The target is the protein with UniProt accession Q553D3.

Target sequence: NRFKSVNELYSTELSYLNSLLILRDFYFIPMEVEARVTKLFKSEEINKVFSNLKSILQISTEITHLLEERLSVSPVKIGDIFVKFAPIFKIYVEYVNNFDKVAPQLKAMTENPQSKKFFSEQRNKSRVATDINSLLIMPVQRCPRYELLLREILKHTQEDHVEFKNIKSAYESIKDINKYINDR

Starting minibinder sequence: GTRVSIFVMVEGDSPEKLREFAERVIEEARKLAEKLGGKIRVEVYPDGNRLFIVITVEGLTPEEAKEIAERLKELAEELAKKLGLYVHIIVEINTYG

Folding the sequences together gives this model.
């Protein structure tokens, strides 16, 4: 039903945001500290690994906040959020285009035993079994996932529903953005 | 309180014009936040021929949040036109307990 599909959009966005926060708090920030304090990492290496993660994190933070507000009100209206944010999702192009460089960069860094130990310690501190590579792929997968989630919501939204036009517009906008990202 | 969040994506082929756009928009945001007693945070993320700018101001009344949003949106649109840049702006005003 529609309620289940909208709740899935929210719950997966929250899970996605939490993964981005783990990347920021247990990897990106500590790596920047080590780059400054111990010189274990160069800023160049950190930037290759994370690309524009911080912009993606800010977008997800706001989408999560908006979804929380909309789910507390009846009728639930969320299509306009994705219509408004679709043009900004163009920033995912840089992240996606950089991603094929991430695994080689991490492998090169972990040839240093001190770096390998650092990554292991941060993973333990995060209390998440998922390794950094599995977290870093999540933004690559998110925009395609939005398209599928919006399609499912549209499927369960009757044409006379107050949100039908906005959900349809959201789905089409995200579909266009995914084509844009894929063609680059 | 009331928080205004302004998301600005600006796009163009001139790094100098993108920098000028960002500097002027951010300067005005800081001036308005200070005038109204709001607490401001600004983040800028370069992305090829684009900049993604996030401006957050907290500690405002709803009327003050609308004022900042309207003035910054108008400035950003006028400046983008003058500099030949494409701009997309999202404004969110949130009241929280």
């Amino acid at each position: 039903n529609r309620f289940k599909s909208v709740n899935e959009l929210y719950s997966t966005e929250l899970s996605y945001l939490n993964s981005l926060l783990i990347l920021r708090d247990f990897y990106f920030i500590p790596m920047e500290v080590e780059a400054r304090v111990t010189k274990l990492f160069k800023s160049e290496e950190i930037n290759k690994v994370f690309s524009n993660l911080k912009s993606i994190l800010q977008i997800s933070t706001e989408i999560t906040h908006l979804l929380e507000e909309r789910l507390s009100v009846s009728p639930v209206k969320i299509g306009d959020i994705f219509v408004k944010f679709a043009p900004i999702f163009k920033i995912y192009v840089e992240y996606v285009n950089n991603f094929d460089k991430v695994a080689p960069q991490l492998k090169a860094m972990t040839e240093n035993p001190q770096s390998k130990k650092f990554f292991s310690e941060q993973r333990n501190k995060s209390r998440v079994a998922t390794d950094i590579n599995s977290l870093l792929i999540m933004p690559v997968q998110r925009c395609p996932r939005y398209e599928l989630l919006l399609r499912e919501i549209l499927k369960h939204t009757q044409e006379d529903h107050v949100e039908f036009k906005n959900i349809k517009s959201a789905y089409e906008s995200i579909k266009d953005i995914n084509k844009y990202i894929n063609d680059r | 309180g009331t928080r205004v969040s302004i998301f600005v994506m600006v796009e163009g082929d001139s790094p100098e014009k993108l920098r000028e756009f960002a500097e002027r928009v951010i300067e005005e945001a800081r001036k308005l936040a200070e005038k109204l007693g709001g607490k401001i945070r600004v983040e800028v993320y370069p992305d090829g021929n684009r900049l993604f700018i996030v401006i957050t101001v907290e500690g405002l009344t709803p009327e003050e949040a609308k004022e900042i949003a309207e003035r910054l949106k108008e400035l950003a649109e006028e400046l983008a036109k003058k500099l030949g840049l494409y701009v997309h702006i999202i404004v969110e005003i949130n009241t929280y307990g």

All structures and outcomes here come from comparing computed models of the complex, not from measurement.

## Round 1: position 88

Binder histidine 88, which hydrogen-bonds to the backbone of target Lys84 and rests against Pro87 and Ile88, is changed to serine. The variant ranks worse, leaving the starting design as the reference. The binder can no longer be placed reliably, perhaps because serine is too short to reach this helical patch.

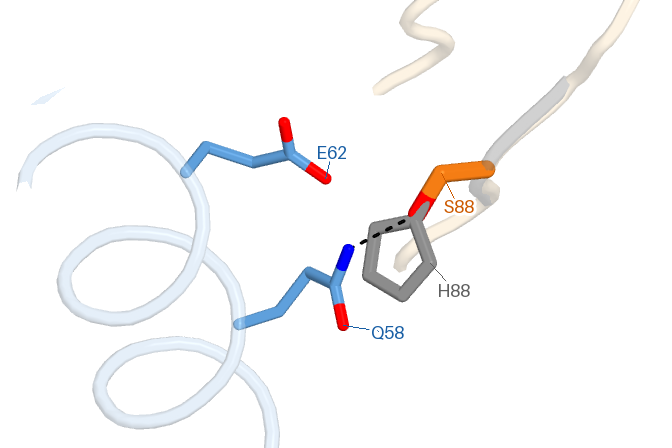
Histidine 88 to serine, with the old binder overlaid on the new pose, the old side chain gray, the new one orange, and target Gln58 and Glu62 blue. Here and below, any dashes link polar atoms that lie close in one sampled model; the description keeps to bonds found in a majority of the models.

## Round 2: position 47

On the binder's second strand, aspartate 47 is changed to isoleucine. The aspartate touches target Ile91 and lies near the like charge of Glu94. Predicted binding is reduced. No dependable pose emerges, so the contacts cannot explain why removing an apparent repulsion is unfavorable.

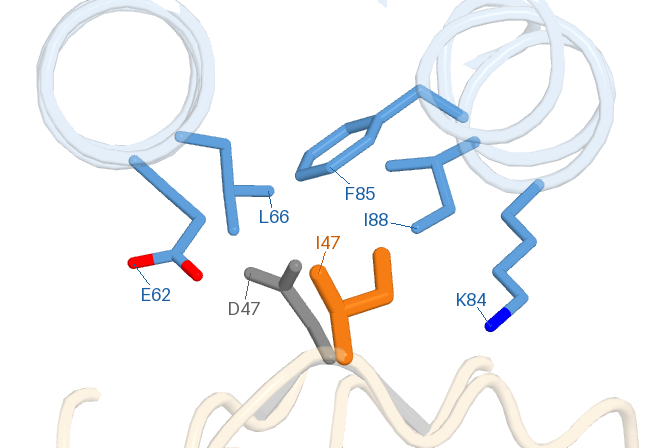
Aspartate 47 to isoleucine, with the old binder overlaid on the new pose and target Glu62, Leu66, Lys84, Phe85 and Ile88 drawn.

## Round 3: position 88

The substitution is histidine 88 to tyrosine, where the binder's fourth strand meets target Lys84, Pro87 and Ile88. It is predicted to stabilize the complex, and the variant becomes the reference.

Tyrosine keeps the histidine's contacts, but the pose shifts. Binder Arg3 gains a salt bridge to target Glu69, and binder Asp47 reaches target Lys54 and the backbone of Ser55, while other contacts lapse, including that of binder Phe52 with target Ile91. The benefit may come from this reseating as much as from the larger ring itself.

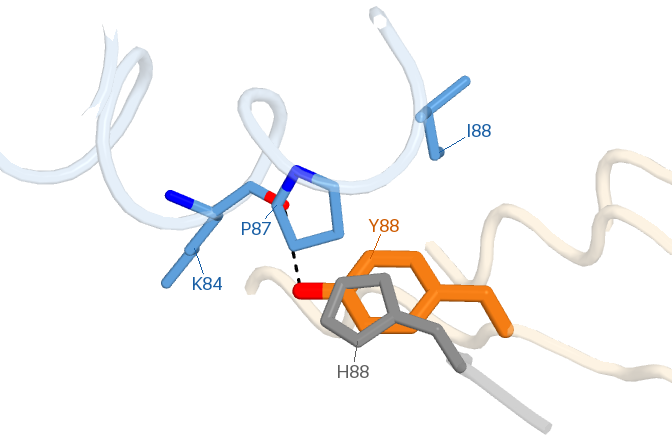
Histidine 88 to tyrosine, beside target Lys84, Pro87 and Ile88.

## Round 4: position 52

Phenylalanine 52, on the binder's third strand and now lying against target Ser55 and Gln58, is changed to tyrosine. Predicted binding is essentially unchanged, and the reference stands. In a shifted pose, the ring meets target Lys90 and Ile91, and binder Arg3 exchanges target Glu69 for Glu62. One set of contacts seems to replace another of similar worth.

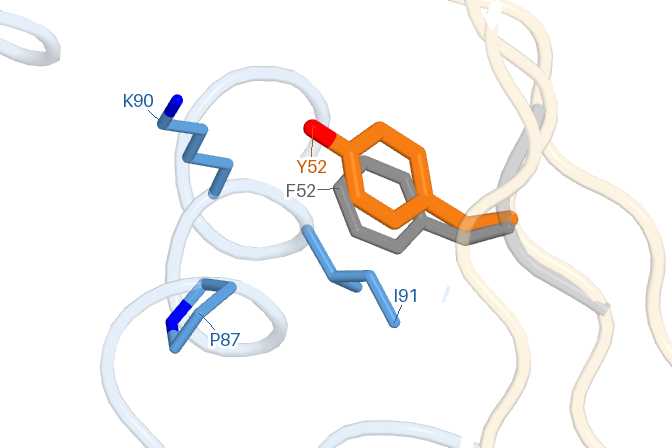
Phenylalanine 52 to tyrosine, with the old binder overlaid on the new pose near target Pro87, Lys90 and Ile91.

## Round 5: position 92

Binder glutamate 92 is changed to histidine. The glutamate touches target Leu66 and forms salt bridges with Arg70 and Lys84, although the target's acidic Glu69 and Asp80 are also close. This variant ranks far worse, and its placement is uncertain. The salt bridges probably outweigh the nearby repulsion, and a largely neutral histidine cannot replace them.

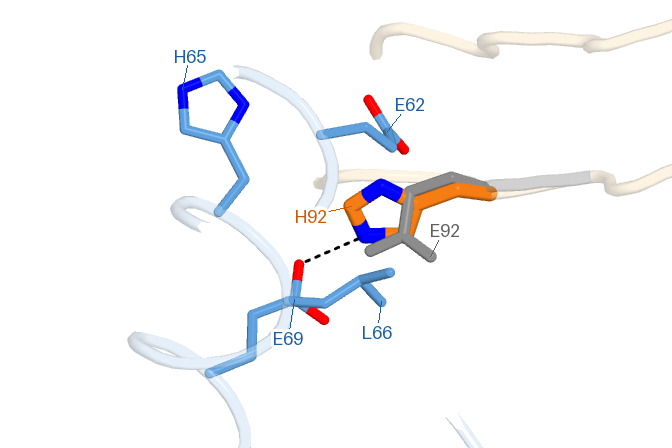
Glutamate 92 to histidine, with the old binder overlaid on the new pose and target Glu62, His65, Leu66 and Glu69 drawn.

## Round 6: position 46

Proline 46 of the binder, which only grazes target Lys54, is changed to glutamate. Predicted binding is improved, and the substitution is carried forward. The new residue hydrogen-bonds to Lys54 through backbone atoms. Because proline constrains the main chain and lacks an amide hydrogen, the gain may owe more to its removal from the strand than to the added charge.

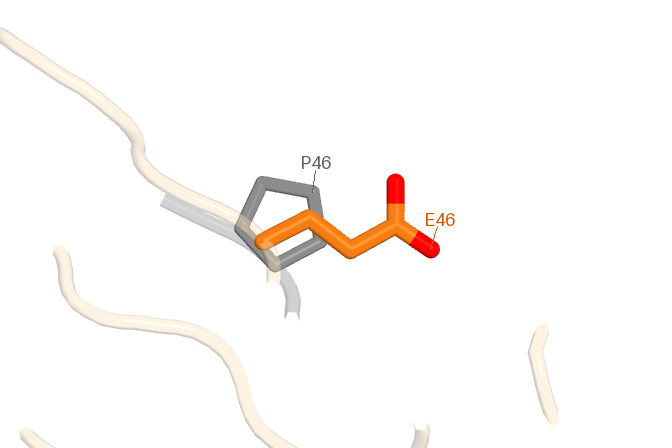
Proline 46 to glutamate, with no target residue near enough to be drawn.

## Round 7: position 45

Next comes tyrosine 45 to asparagine, replacing a binder ring that leans on target Gln58. The change is predicted to stabilize the complex greatly, giving a new reference. Asparagine forms a hydrogen bond with the same glutamine. Both side chains end in amides that can donate and accept such bonds, which likely makes a better match than the bulky ring.

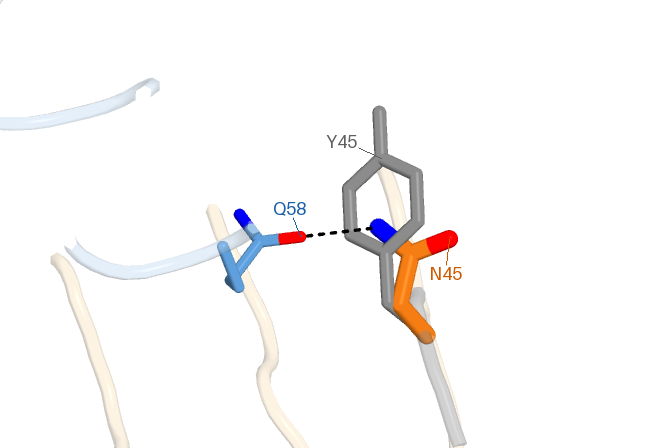
Tyrosine 45 to asparagine, beside target Gln58.

## Round 8: position 5

Serine 5, on the binder's first strand and without a consistent target partner, is changed to leucine. The variant ranks about level with the reference and is not retained. Leucine brushes target Glu62 and Leu66, and binder Val54 also meets Glu62, but these nonpolar contacts apparently add little beside a charged residue.

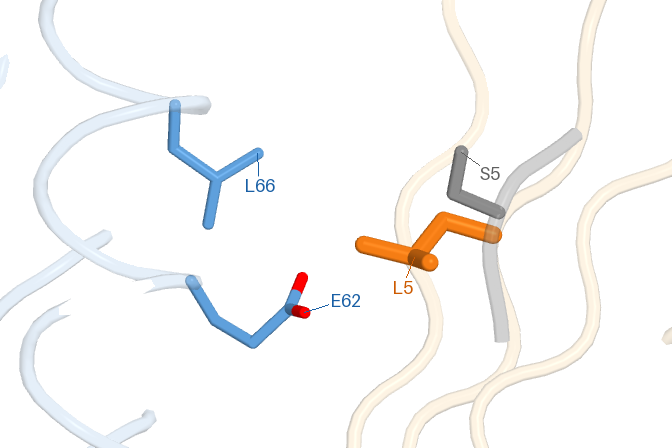
Serine 5 to leucine, near target Glu62 and Leu66.

## Round 9: position 5

The same unengaged binder residue, serine 5, is changed to glutamate. This is predicted to destabilize the complex. The binder adopts a different pose, in which the glutamate also lacks a lasting partner. Repulsion from target Glu62, which is within reach of a leucine here, is a plausible cause.

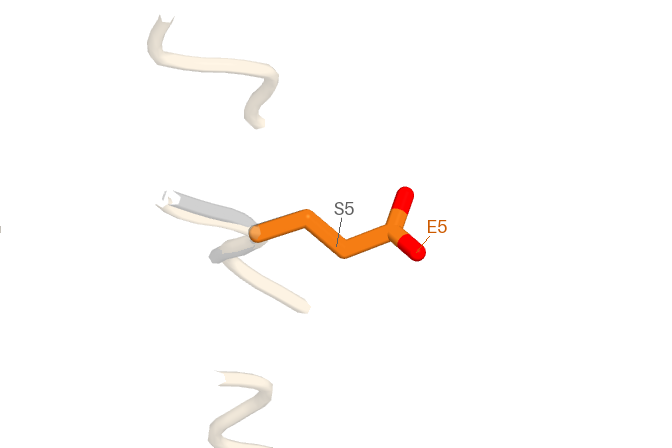
Serine 5 to glutamate, with the old binder overlaid on the new pose and no target residue near enough to be drawn.

## Round 10: position 7

Binder phenylalanine 7, set among target Gln58, Glu62, Phe85 and Ile88, is changed to tyrosine. The ranking hardly moves, so phenylalanine stays. Tyrosine retains only the Glu62 contact, while binder Glu46 gains a salt bridge to target Lys54 and binder Phe52 meets target Ile59. Gains elsewhere may offset the lost hydrophobic contacts.

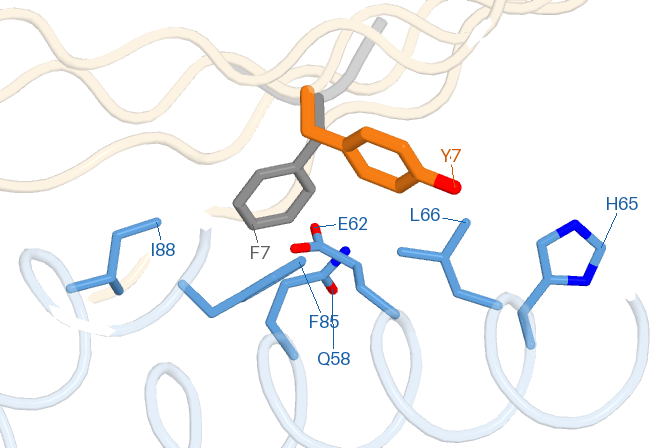
Phenylalanine 7 to tyrosine, with target Gln58, Glu62, His65, Leu66, Phe85 and Ile88.

## Round 11: position 5

Binder serine 5, still making no regular contact with the target, is changed to arginine. The variant ranks better and takes over as the reference. Arginine lies along target Glu62 and His65 and forms a salt bridge with the glutamate, although binder Phe7 loses touch with target Gln58 and Ile88. Charge complementarity would account for the whole series at this position, with arginine favored, leucine neutral and glutamate disfavored.

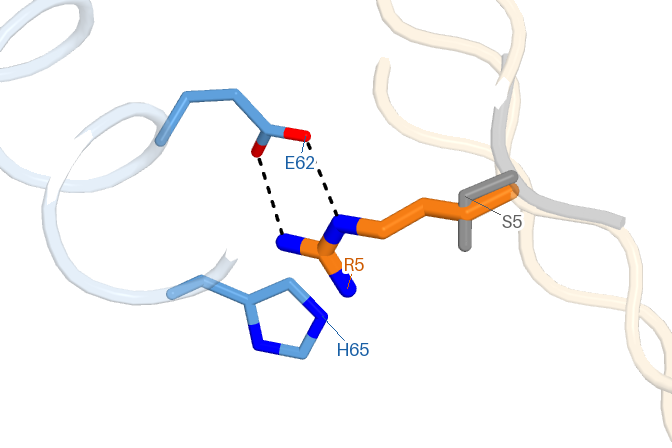
Serine 5 to arginine, beside target Glu62 and His65.

## Round 12: position 47

Aspartate 47 of the binder is changed to glutamine. In the reference, it touches target Lys54 and hydrogen-bonds to both the side chain and backbone of Ser55. Predicted binding is reduced, and aspartate is kept. Glutamine preserves these interactions and also reaches target Ser51 and Asn52, so the contacts do not explain the result. The negative charge near Lys54, or the shorter side chain, may matter.

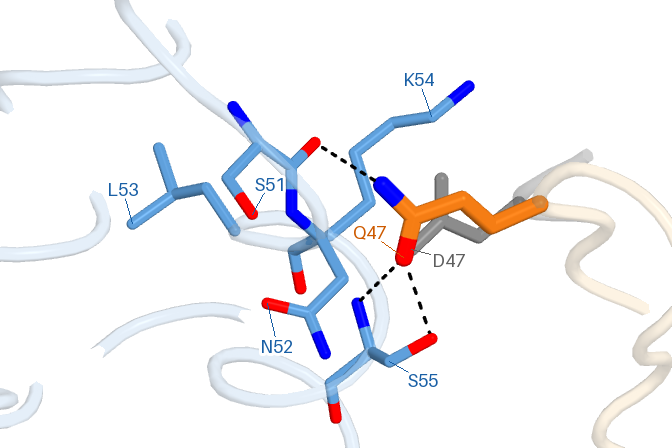
Aspartate 47 to glutamine, alongside target Ser51, Asn52, Leu53, Lys54 and Ser55.

## Round 13: position 52

The substitution of phenylalanine 52 to serine replaces the binder ring lying over target Ser55 and Gln58. It is predicted to destabilize the complex severely. Serine scarcely reaches Gln58, and the contacts of binder Arg5, Phe7, Met9 and Asn45 rearrange. Since tyrosine is tolerated here, the likely cause is lost bulk rather than the added hydroxyl.

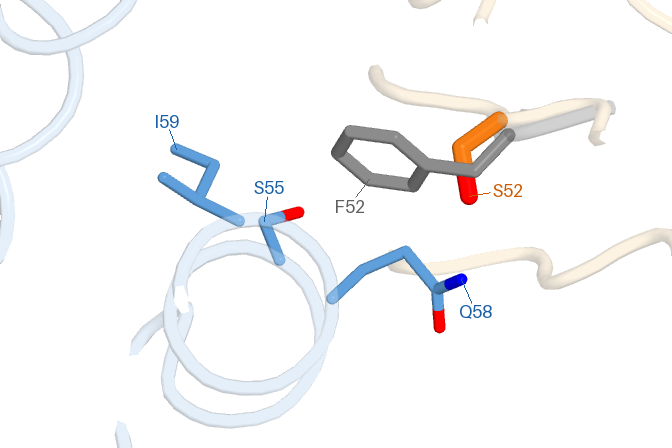
Phenylalanine 52 to serine, near target Ser55, Gln58 and Ile59.

## Round 14: position 88

Binder tyrosine 88, which bonds to the backbone of target Lys84 and covers Pro87 and Ile88, is changed to glutamate. Predicted binding is about the same, and the reference keeps tyrosine. Glutamate touches only target Ile88, which binder Ile90 now also meets, while binder Met9 moves to target Ile91. A ring thus appears dispensable in this background, perhaps because glutamate, longer than serine, still reaches the patch.

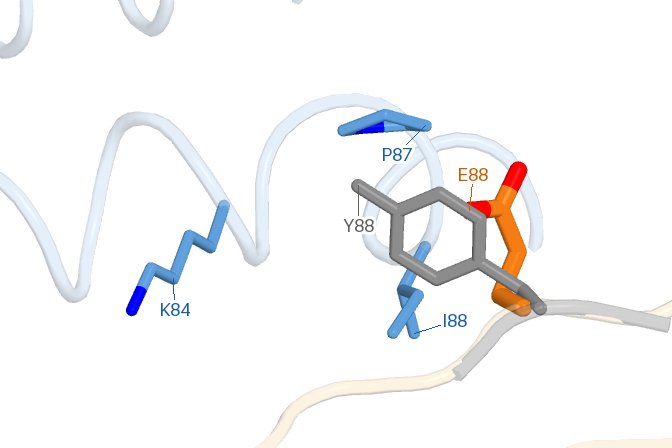
Tyrosine 88 to glutamate, beside target Lys84, Pro87 and Ile88.

## The final design and the target's preferences

The best design is the reference from round 11, combining serine 5 to arginine, tyrosine 45 to asparagine, proline 46 to glutamate and histidine 88 to tyrosine. It ranks far better than the start, and its interface is predicted with confidence.

Final sequence: GTRVRIFVMVEGDSPEKLREFAERVIEEARKLAEKLGGKIRVEVNEDGNRLFIVITVEGLTPEEAKEIAERLKELAEELAKKLGLYVYIIVEINTYG

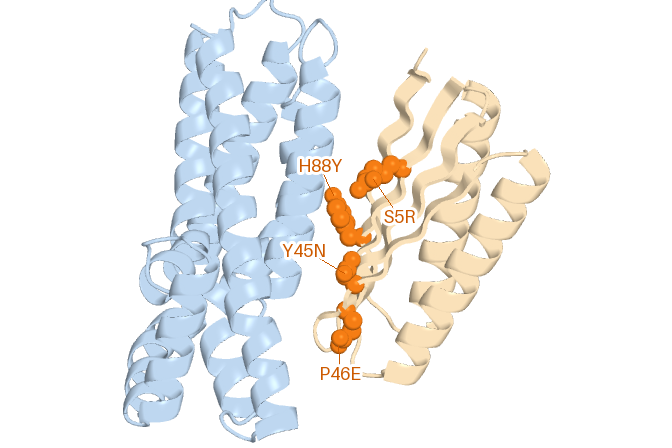
The final complex, with the target pale blue, the binder pale orange and side chains that differ from the start as orange spheres.

The predictions favor a binder whose strands lie against the target's helices and match their chemistry patch by patch. Among the charged contacts, they favor arginine at binder position 5, facing target Glu62, and glutamate at 92, facing target Arg70. Along the polar stretch, they favor asparagine at binder position 45 for target Gln58, glutamate rather than proline at 46 for a backbone hydrogen bond with target Lys54, and aspartate at 47 for target Ser55.

Larger side chains supply the modelled packing. Binder position 52 does best with an aromatic ring, position 7 accepts phenylalanine or tyrosine, and position 88 appears to need enough length to reach target Ile88, with tyrosine preferred to histidine and glutamate tolerated. Binder Met9 and Ile90 contact target Ile88 and Phe85 respectively, though neither is tested by substitution. The predictions argue against serine at binder position 52 or 88, glutamate at 5, histidine at 92, and isoleucine or glutamine at 47.